The starting design was a 115-residue nanobody directed at a macrophage mannose receptor 1-like protein from Acanthomorphata, the spiny-rayed fishes. The target sequence may represent a single domain.

Target sequence: MNLMGENTKQDWLYFNNTFYLMSSTMKSWKDSREDCLQRNADLVVINSREEQDFIMRWHIESWIGLSIRGTEGNWEWVDGTSITLSYWEVGEPNRYKQEEDCVEVGNNNWADVSCNDLNLWICEKKASPTAPIEAVGP

Starting nanobody: QVQLQESGGGLVQPGGSLRLSCAASGSIASMRSNGWYRQPPGKQREWVATIYRDGSIKYADSVKGRFAISRDNAKNTVYLQMNDLKPEDTAVYYCNALTNTELSWGQGTQVTVSS

Co-folded model of the target and the binder:
Amino acid sequence: MNLMGENTKQDWLYFNNTFYLMSSTMKSWKDSREDCLQRNADLVVINSREEQDFIMRWHIESWIGLSIRGTEGNWEWVDGTSITLSYWEVGEPNRYKQEEDCVEVGNNNWADVSCNDLNLWICEKKASPTAPIEAVGP
Amino acid sequence: QVQLQESGGGLVQPGGSLRLSCAASGSIASMRSNGWYRQPPGKQREWVATIYRDGSIKYADSVKGRFAISRDNAKNTVYLQMNDLKPEDTAVYYCNALTNTELSWGQGTQVTVSS
Repeated sequence: MNLMGENTKQDWLYFNNTFYLMSSTMKSWKDSREDCLQRNADLVVINSREEQDFIMRWHIESWIGLSIRGTEGNWEWVDGTSITLSYWEVGEPNRYKQEEDCVEVGNNNWADVSCNDLNLWICEKKASPTAPIEAVGP
Repeated sequence: QVQLQESGGGLVQPGGSLRLSCAASGSIASMRSNGWYRQPPGKQREWVATIYRDGSIKYADSVKGRFAISRDNAKNTVYLQMNDLKPEDTAVYYCNALTNTELSWGQGTQVTVSS
């Protein structure tokens, strides 16, 4: 095991004590989350303007860890918290067809889309407290 | 699987110009987007520009007004015209392609801007 942990030779990017991975294939929201969980990560939870700005620098449509749960129609992050900060694109969320909706980041902030659509996704996991930061590339 | 090959990098003086090409092995007309990214020495990869299937374009603030992304669907090639180059533009430049099923990256081409 290297000092940077298991992620230093993959396309994980570092920001503010957190590692982020953009997928190279597309899956539904649920299957995307499963992939992140298998990597000891989860779909990204956006907790700040700074994190939103970092994620948007990818400029690629991608799942984030936000979806509607249950019959109450409440937006919930994958960590079980409700949204407090939001970055919806103008006119979003539109709740197309009143089905369970999932959230992507894209060209212009957040949009809700069908959870069965195929998309790239972003995983996140916390860095080890003392692990050195190394650049990773494509 | 789409394969991408960048070309056109090199050494140029500040204020100079370069044109990068990204040749794709498949049709770019059907791709969702094509982008350019760069990795400066000792730094993480950063976004430069994206052109979408509908022809809309976005640029990073640091290159806006100096760089222009374009594509030629008949040649399956995406271009990055870089004008008024500055030393901070020194980086390995990568193109990518987002299809309906995957995101593919090229191998990279070195751009060095030095006096």

Residues are numbered sequentially along each chain, not by an antibody scheme. All structures and binding outcomes were computed, and none was tested experimentally.

The nanobody sat on the target through its framework and all three CDR loops. In CDR3, Thr101 and Leu103 made backbone-to-backbone hydrogen bonds with target Met26 and Ser24, while Leu98 and Leu103 covered a hydrophobic patch formed by target Met26, Ile60 and Leu120. Framework residues Tyr37, Trp47 and Trp105 met the target's helical Trp58 and the adjoining His59 and Ile60, and framework Gln44 reached a target strand at Leu13 and Tyr14. CDR2 contacted target Asn107 and Asn108, and Arg32 of CDR1 paired with target Glu61.

Each trial altered the best design so far, called the parent. All substitutions were in the nanobody.

## Trial 1: position 103

The substitution p.Leu103Asp replaced the CDR3 leucine that lay against target Ser24, Ile60 and Leu120. With this change, binding would probably be severely compromised. The variant had no reliable pose, and the parent was kept. A carboxylate is costly to remove from water and probably could not replace leucine between two hydrophobic side chains.

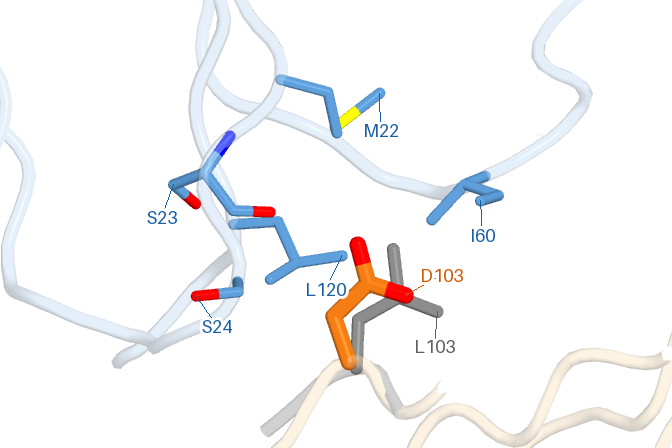
The p.Leu103Asp variant laid onto the parent's pose, with the old side chain gray, the new one orange and target residues, including Ser24, Ile60 and Leu120, blue. These views use one predicted model apiece and draw its polar contacts as dashes; the discussion ignores those that don't recur across predictions.

## Trial 2: positions 31 and 34

In p.Met31Phe/p.Asn34Thr, two CDR1 residues without steady target contacts were exchanged. The predicted binding verdict was neutral, and neither was carried forward. The new side chains also made no lasting contact, so these positions probably lay outside the working interface.

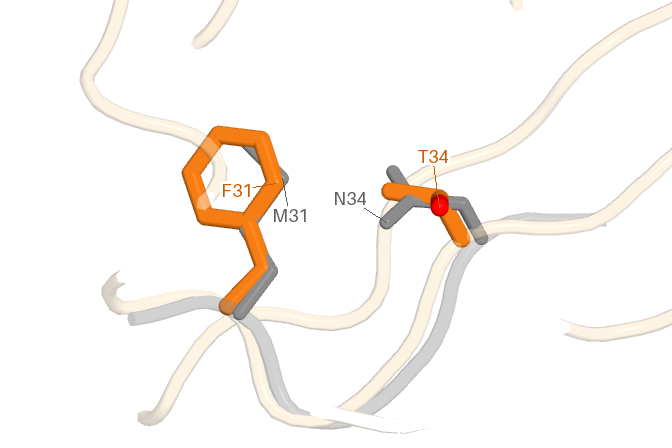
The p.Met31Phe/p.Asn34Thr substitutions, with no target residue near enough to be drawn.

## Trial 3: positions 57 and 100

The pair p.Ile57Thr/p.Asn100Asp changed a CDR2 residue with no steady target contact and a CDR3 residue that grazed target Met26. It was likely beneficial for binding, and the variant became the parent. Thr57 stayed clear of the target and Asp100 still only grazed Met26, so the contacts neither explained the gain nor showed which substitution supplied it.

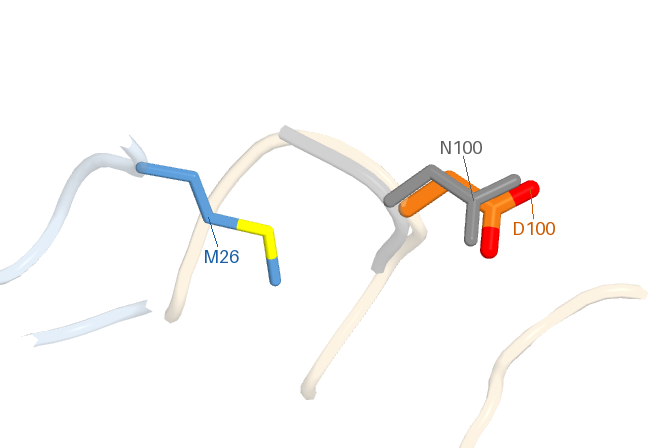
The p.Asn100Asp substitution beside target Met26.

## Trial 4: positions 32 and 58

Before p.Arg32Ile/p.Lys58Thr, Arg32 lay against target Met26 and formed a salt bridge with Glu61, while Lys58 rested on target Asn107. With both replaced, binding would probably be about the same, so the parent stood. The pose shifted: Ile32 had no steady contact, Thr58 brushed target His59, and nanobody Tyr52 no longer packed against target Asn107. The lost contacts may have been worth little, or the shift may have compensated for them.

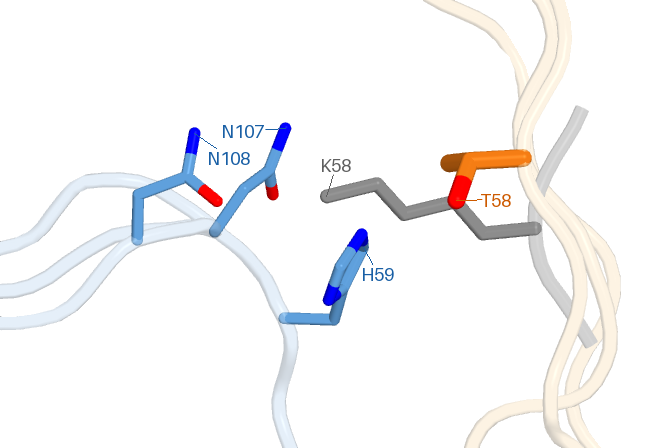
The p.Lys58Thr substitution near target His59, Asn107 and Asn108.

## Trial 5: positions 98 and 101

The pair p.Leu98Gly/p.Thr101Ala altered the leucine covering target Met26 and Leu120 and the threonine whose backbone bonded to Met26. The predicted verdict was strongly unfavorable, and the pair was discarded. No dependable pose emerged. Alanine can still make backbone bonds, whereas glycine removes hydrophobic bulk and loosens a loop, so position 98 was the likelier cause, although it was not tested alone.

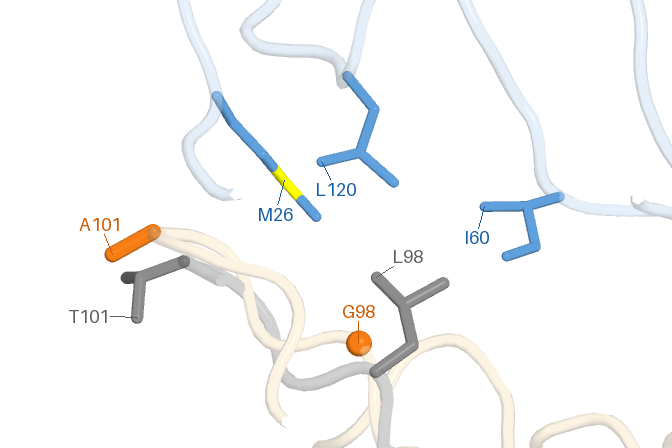
The p.Leu98Gly/p.Thr101Ala substitutions with target Met26, Ile60 and Leu120.

## Trial 6: positions 58 and 103

In p.Lys58Asn/p.Leu103Phe, the lysine on target Asn107 was replaced along with the leucine on target Ile60 and Leu120. The pair was likely very detrimental to binding and was not kept. The variant could not be placed with confidence. Phenylalanine is hydrophobic but larger and flatter than leucine and may have fitted poorly, though the asparagine could also have contributed.

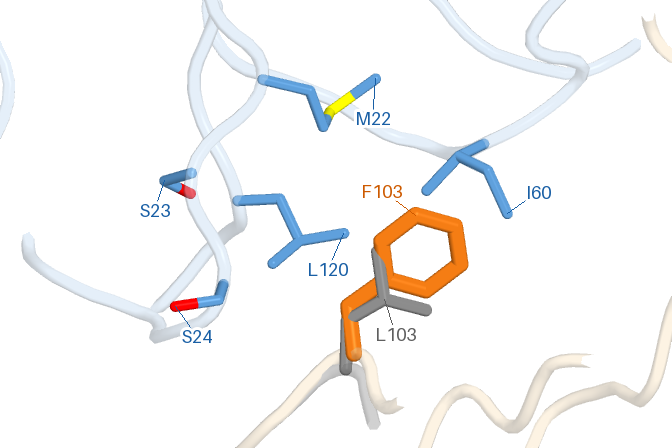
The p.Leu103Phe substitution near target Ser24, Ile60 and Leu120.

## Trial 7: positions 100 and 103

The pair p.Asp100Leu/p.Leu103Tyr changed a residue at the edge of target Met26 and the leucine whose backbone bonded to target Ser24. Binding would probably be compromised, and the parent remained.

Leu100 brushed target Met26 and Leu118. Tyr103 still covered target Ile60 and Leu120, but the backbone bond was lost and the pose moved. Nanobody Arg32 gained a salt bridge to target Glu104 and a hydrogen bond to Asn119, and nanobody Leu98 reached target Glu61. These additions apparently did not repay the disturbance to CDR3.

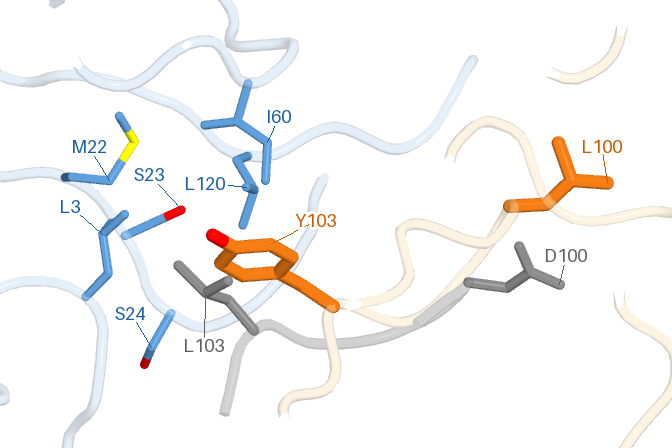
The p.Asp100Leu/p.Leu103Tyr substitutions with target residues including Ser24, Ile60 and Leu120.

## Trial 8: positions 52 and 98

Before p.Tyr52Lys/p.Leu98Phe, Tyr52 packed against and hydrogen-bonded to target Asn107, and Leu98 covered target Met26 and Leu120. The predicted verdict was unfavorable, and both substitutions were dropped. Lys52 scarcely reached Asn107, while Phe98 left Met26 and lay against target Ile60, Glu61 and Leu120. Either the lost hydrogen bond or the redirected packing could have been responsible.

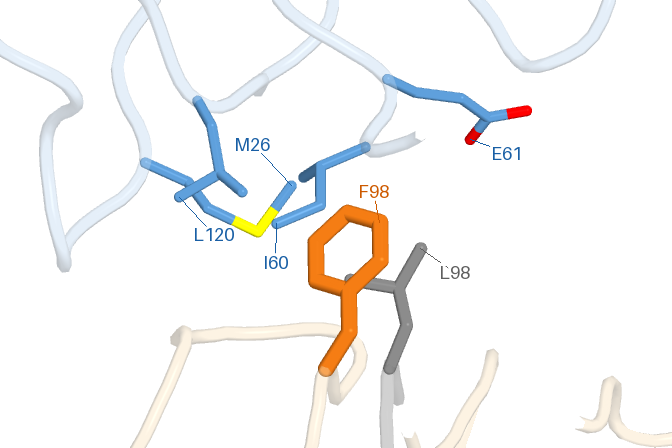
The p.Leu98Phe substitution among target Met26, Ile60, Glu61 and Leu120.

## Trial 9: positions 98 and 103

The pair p.Leu98Ile/p.Leu103Phe replaced both leucines on the target's hydrophobic patch. It was likely detrimental to binding and was not retained. Ile98 kept target Leu120 but exchanged Met26 for Ile60. Phe103 preserved the backbone bond to target Ser24 and packed against Met22, Ser24, Ile60 and Leu120. Broader contact brought no advantage, suggesting that shape mattered as well as hydrophobicity.

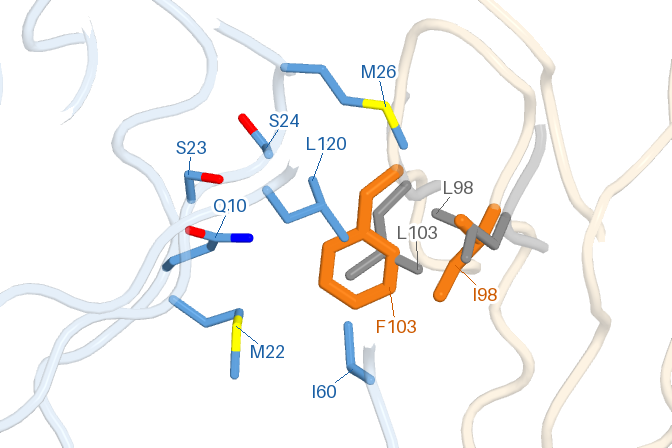
The p.Leu98Ile/p.Leu103Phe substitutions with target residues including Met22, Ser24, Met26, Ile60 and Leu120.

## Trial 10: position 99

The substitution p.Thr99Trp enlarged a CDR3 residue that only skimmed target Met26. Binding would probably be weakened, so the parent was kept. Trp99 made no more contact than threonine had. Elsewhere, nanobody Glu102 gained packing against target Thr25, but Tyr52, Leu98 and Leu103 lost theirs against target Asn107, Met26 and Ile60, respectively. The large ring probably acted indirectly, by unsettling its neighbors.

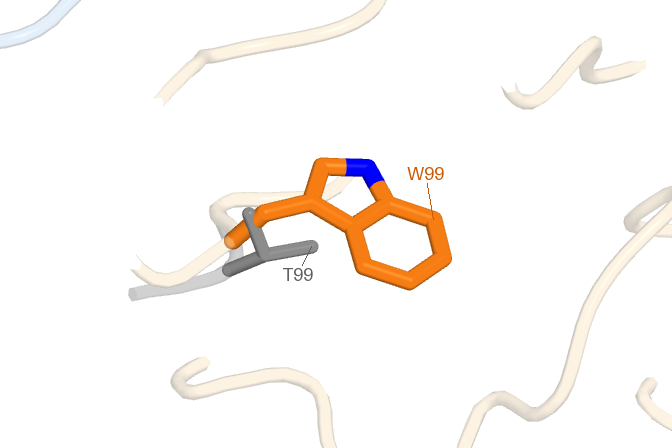
The p.Thr99Trp substitution, with no target residue within drawing range.

## Trial 11: positions 58 and 96

In p.Lys58Pro/p.Asn96Thr, the lysine resting on target Asn107 was replaced, as was a CDR3 asparagine that grazed target Ile60. The predicted verdict was favorable, and this variant became the parent. Pro58 packed against target His59, while Thr96 had no steady contact. Proline's compact, rigid ring may have suited the histidine, although this trial could not divide the credit.

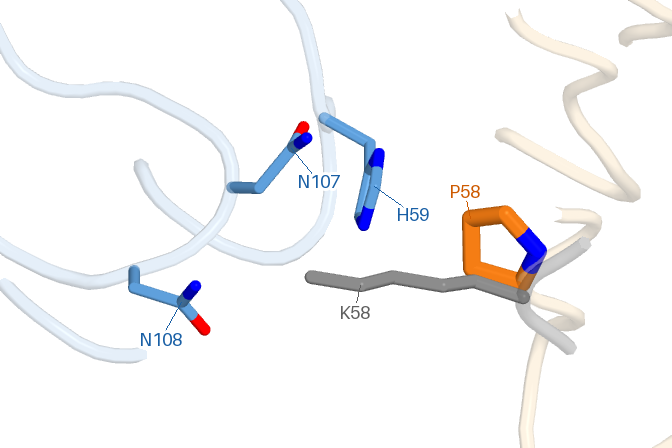
The p.Lys58Pro substitution near target His59, Asn107 and Asn108.

## Trial 12: positions 98 and 102

The pair p.Leu98Gly/p.Glu102Asn changed the leucine on target Met26 and Leu120 and a glutamate lightly touching target Ser24, Thr25 and Met26. It was likely very detrimental to binding and was discarded. No credible pose was found. Both variants with Gly98 had now behaved this way, strengthening the inference that the patch needed a side chain there.

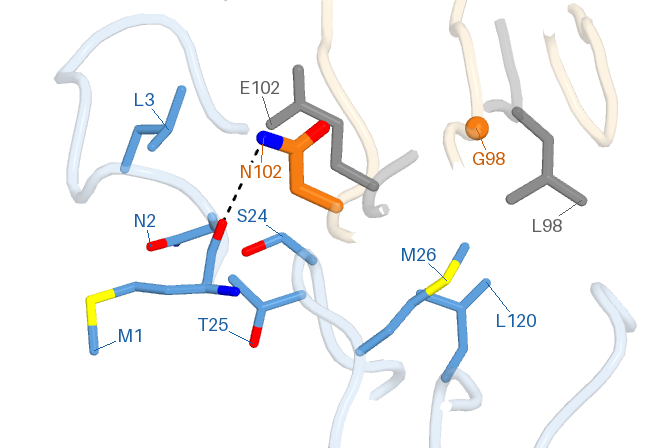
The p.Leu98Gly/p.Glu102Asn substitutions with target residues including Ser24, Thr25, Met26 and Leu120.

## Trial 13: positions 99 and 101

Before p.Thr99Ser/p.Thr101Lys, Thr99 grazed target Met26 and Thr101 bonded to its backbone. Binding would probably be compromised, and the parent stayed. Both interactions survived, so the contacts did not explain the decline. Losing two beta-branched residues may have made the loop's extended conformation less favorable.

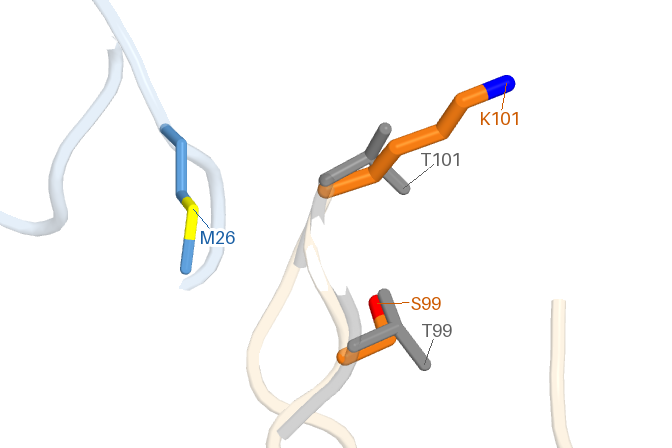
The p.Thr99Ser/p.Thr101Lys substitutions beside target Met26.

## Trial 14: position 32

The substitution p.Arg32Met replaced the arginine that formed a salt bridge with target Glu61. The predicted verdict was favorable, and the variant became the parent. Met32 made no steady contact, so no new interaction accounted for the gain. An exposed salt bridge may barely repay the cost of desolvating and ordering its partners, an interpretation consistent with the neutral result for the pair containing Ile32.

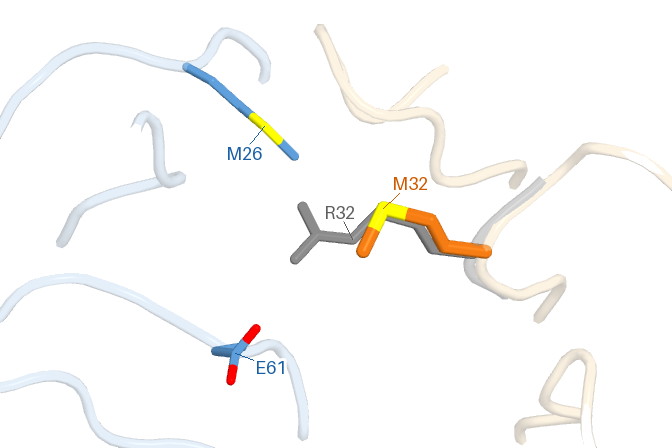
The p.Arg32Met substitution near target Met26 and Glu61.

## Trial 15: position 58

The substitution p.Pro58Lys restored the original residue in place of the proline on target His59. It was likely very detrimental to binding, and proline was retained. Lys58 only brushed target His59 and Asn107, and nanobody Tyr52 lost a hydrogen bond that it made to His59 in the parent. This single change isolated the value of proline in this background, where it probably both packed against the histidine and helped position Tyr52.

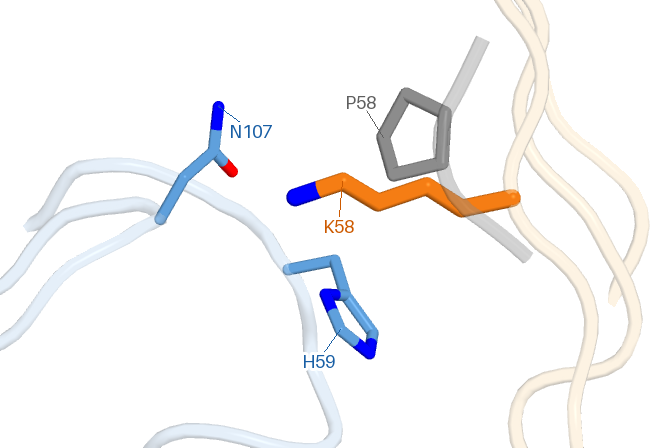
The p.Pro58Lys substitution with target His59 and Asn107.

## Trial 16: positions 58 and 101

The pair p.Pro58Asn/p.Thr101Phe altered the proline against target His59 and the threonine bonded to the backbone of target Met26. Binding would probably be severely compromised, and the parent was unchanged. The variant had no trustworthy pose. Losing proline might have been sufficient, so the effect of Phe101 remained uncertain.

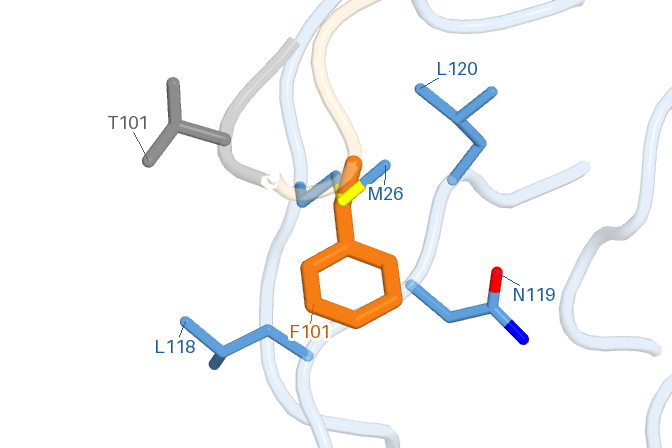
The p.Thr101Phe substitution, laid onto the parent's pose, near target Met26, Leu118, Asn119 and Leu120.

## Trial 17: positions 52 and 103

Before p.Tyr52Ser/p.Leu103Lys, Tyr52 hydrogen-bonded to target His59 and Asn107, and Leu103 covered target Ile60 and Leu120. The predicted verdict was strongly unfavorable, and the pair was dropped. No reliable pose resulted. Serine was probably too short to reach tyrosine's partners, while lysine, like aspartate earlier, brought a charge to the hydrophobic patch.

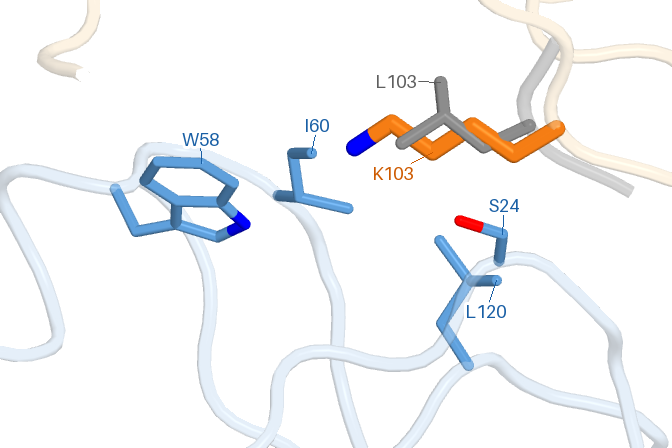
The p.Leu103Lys substitution, laid onto the parent's pose, with target Ser24, Trp58, Ile60 and Leu120.

## Trial 18: positions 58 and 103

The pair p.Pro58Phe/p.Leu103Tyr put aromatic rings in place of the proline on target His59 and the leucine on target Ile60 and Leu120. It was likely very detrimental to binding and was not kept. The variant could not be positioned confidently. Both sites may have preferred smaller side chains, but their effects were not separated.

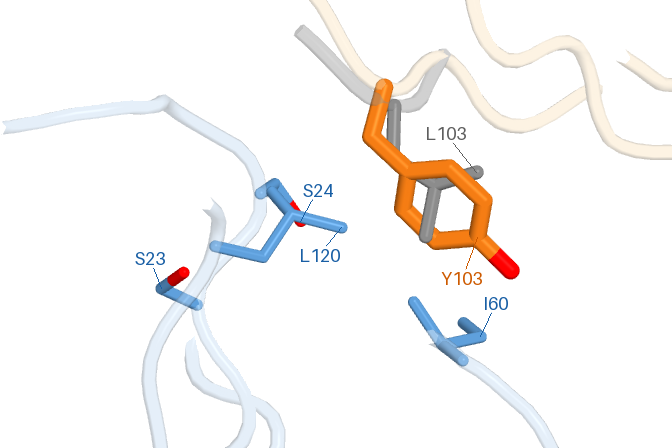
The p.Leu103Tyr substitution, laid onto the parent's pose, near target Ser24, Ile60 and Leu120.

## What the predictions favored

The best design came from trial 14 and carried p.Arg32Met/p.Ile57Thr/p.Lys58Pro/p.Asn96Thr/p.Asn100Asp. Its interface was modelled with confidence, and its predicted binding was far better than that of the starting design.

Final nanobody: QVQLQESGGGLVQPGGSLRLSCAASGSIASMMSNGWYRQPPGKQREWVATIYRDGSTPYADSVKGRFAISRDNAKNTVYLQMNDLKPEDTAVYYCTALTDTELSWGQGTQVTVSS

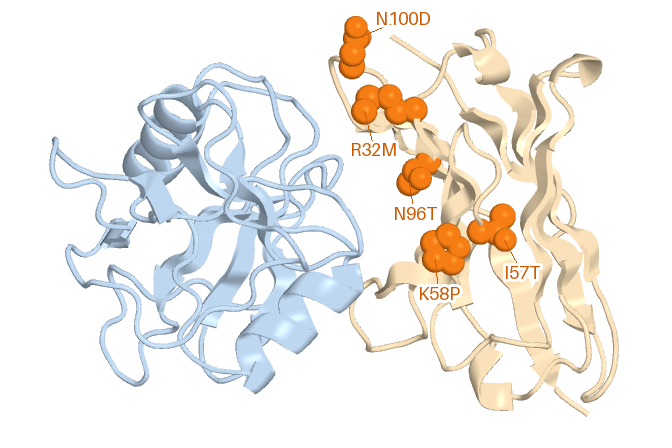
The whole final complex, with the target pale blue, the nanobody pale orange and side chains that differ from the start shown as orange spheres.

The framework supplied much of the final interface and was never varied. Its aromatic Tyr37, Trp47 and Trp105 lay against target Trp58, His59 and Ile60, Gln44 met target Leu13 and Tyr14, and Arg45 formed a salt bridge with target Asp11.

In CDR3, the predictions favored leucines at 98 and 103 over target Met26, Ile60 and Leu120, with the backbones of residues 101 and 103 bonded to target Met26 and Ser24. In CDR2, they favored a compact proline at 58 against target His59 and a tyrosine at 52 to reach His59 and Asn107. At position 32, neutral methionine was preferred to the salt-bridging arginine.

The changes to avoid, though many were tested only in pairs, were charged or aromatic residues at 103, glycine or a differently shaped hydrophobe at 98, tryptophan at 99, and the loss of Tyr52, Pro58 or Thr101. In these predictions, the target favored well-fitted hydrophobic side chains and intact backbone pairing over additional contacts.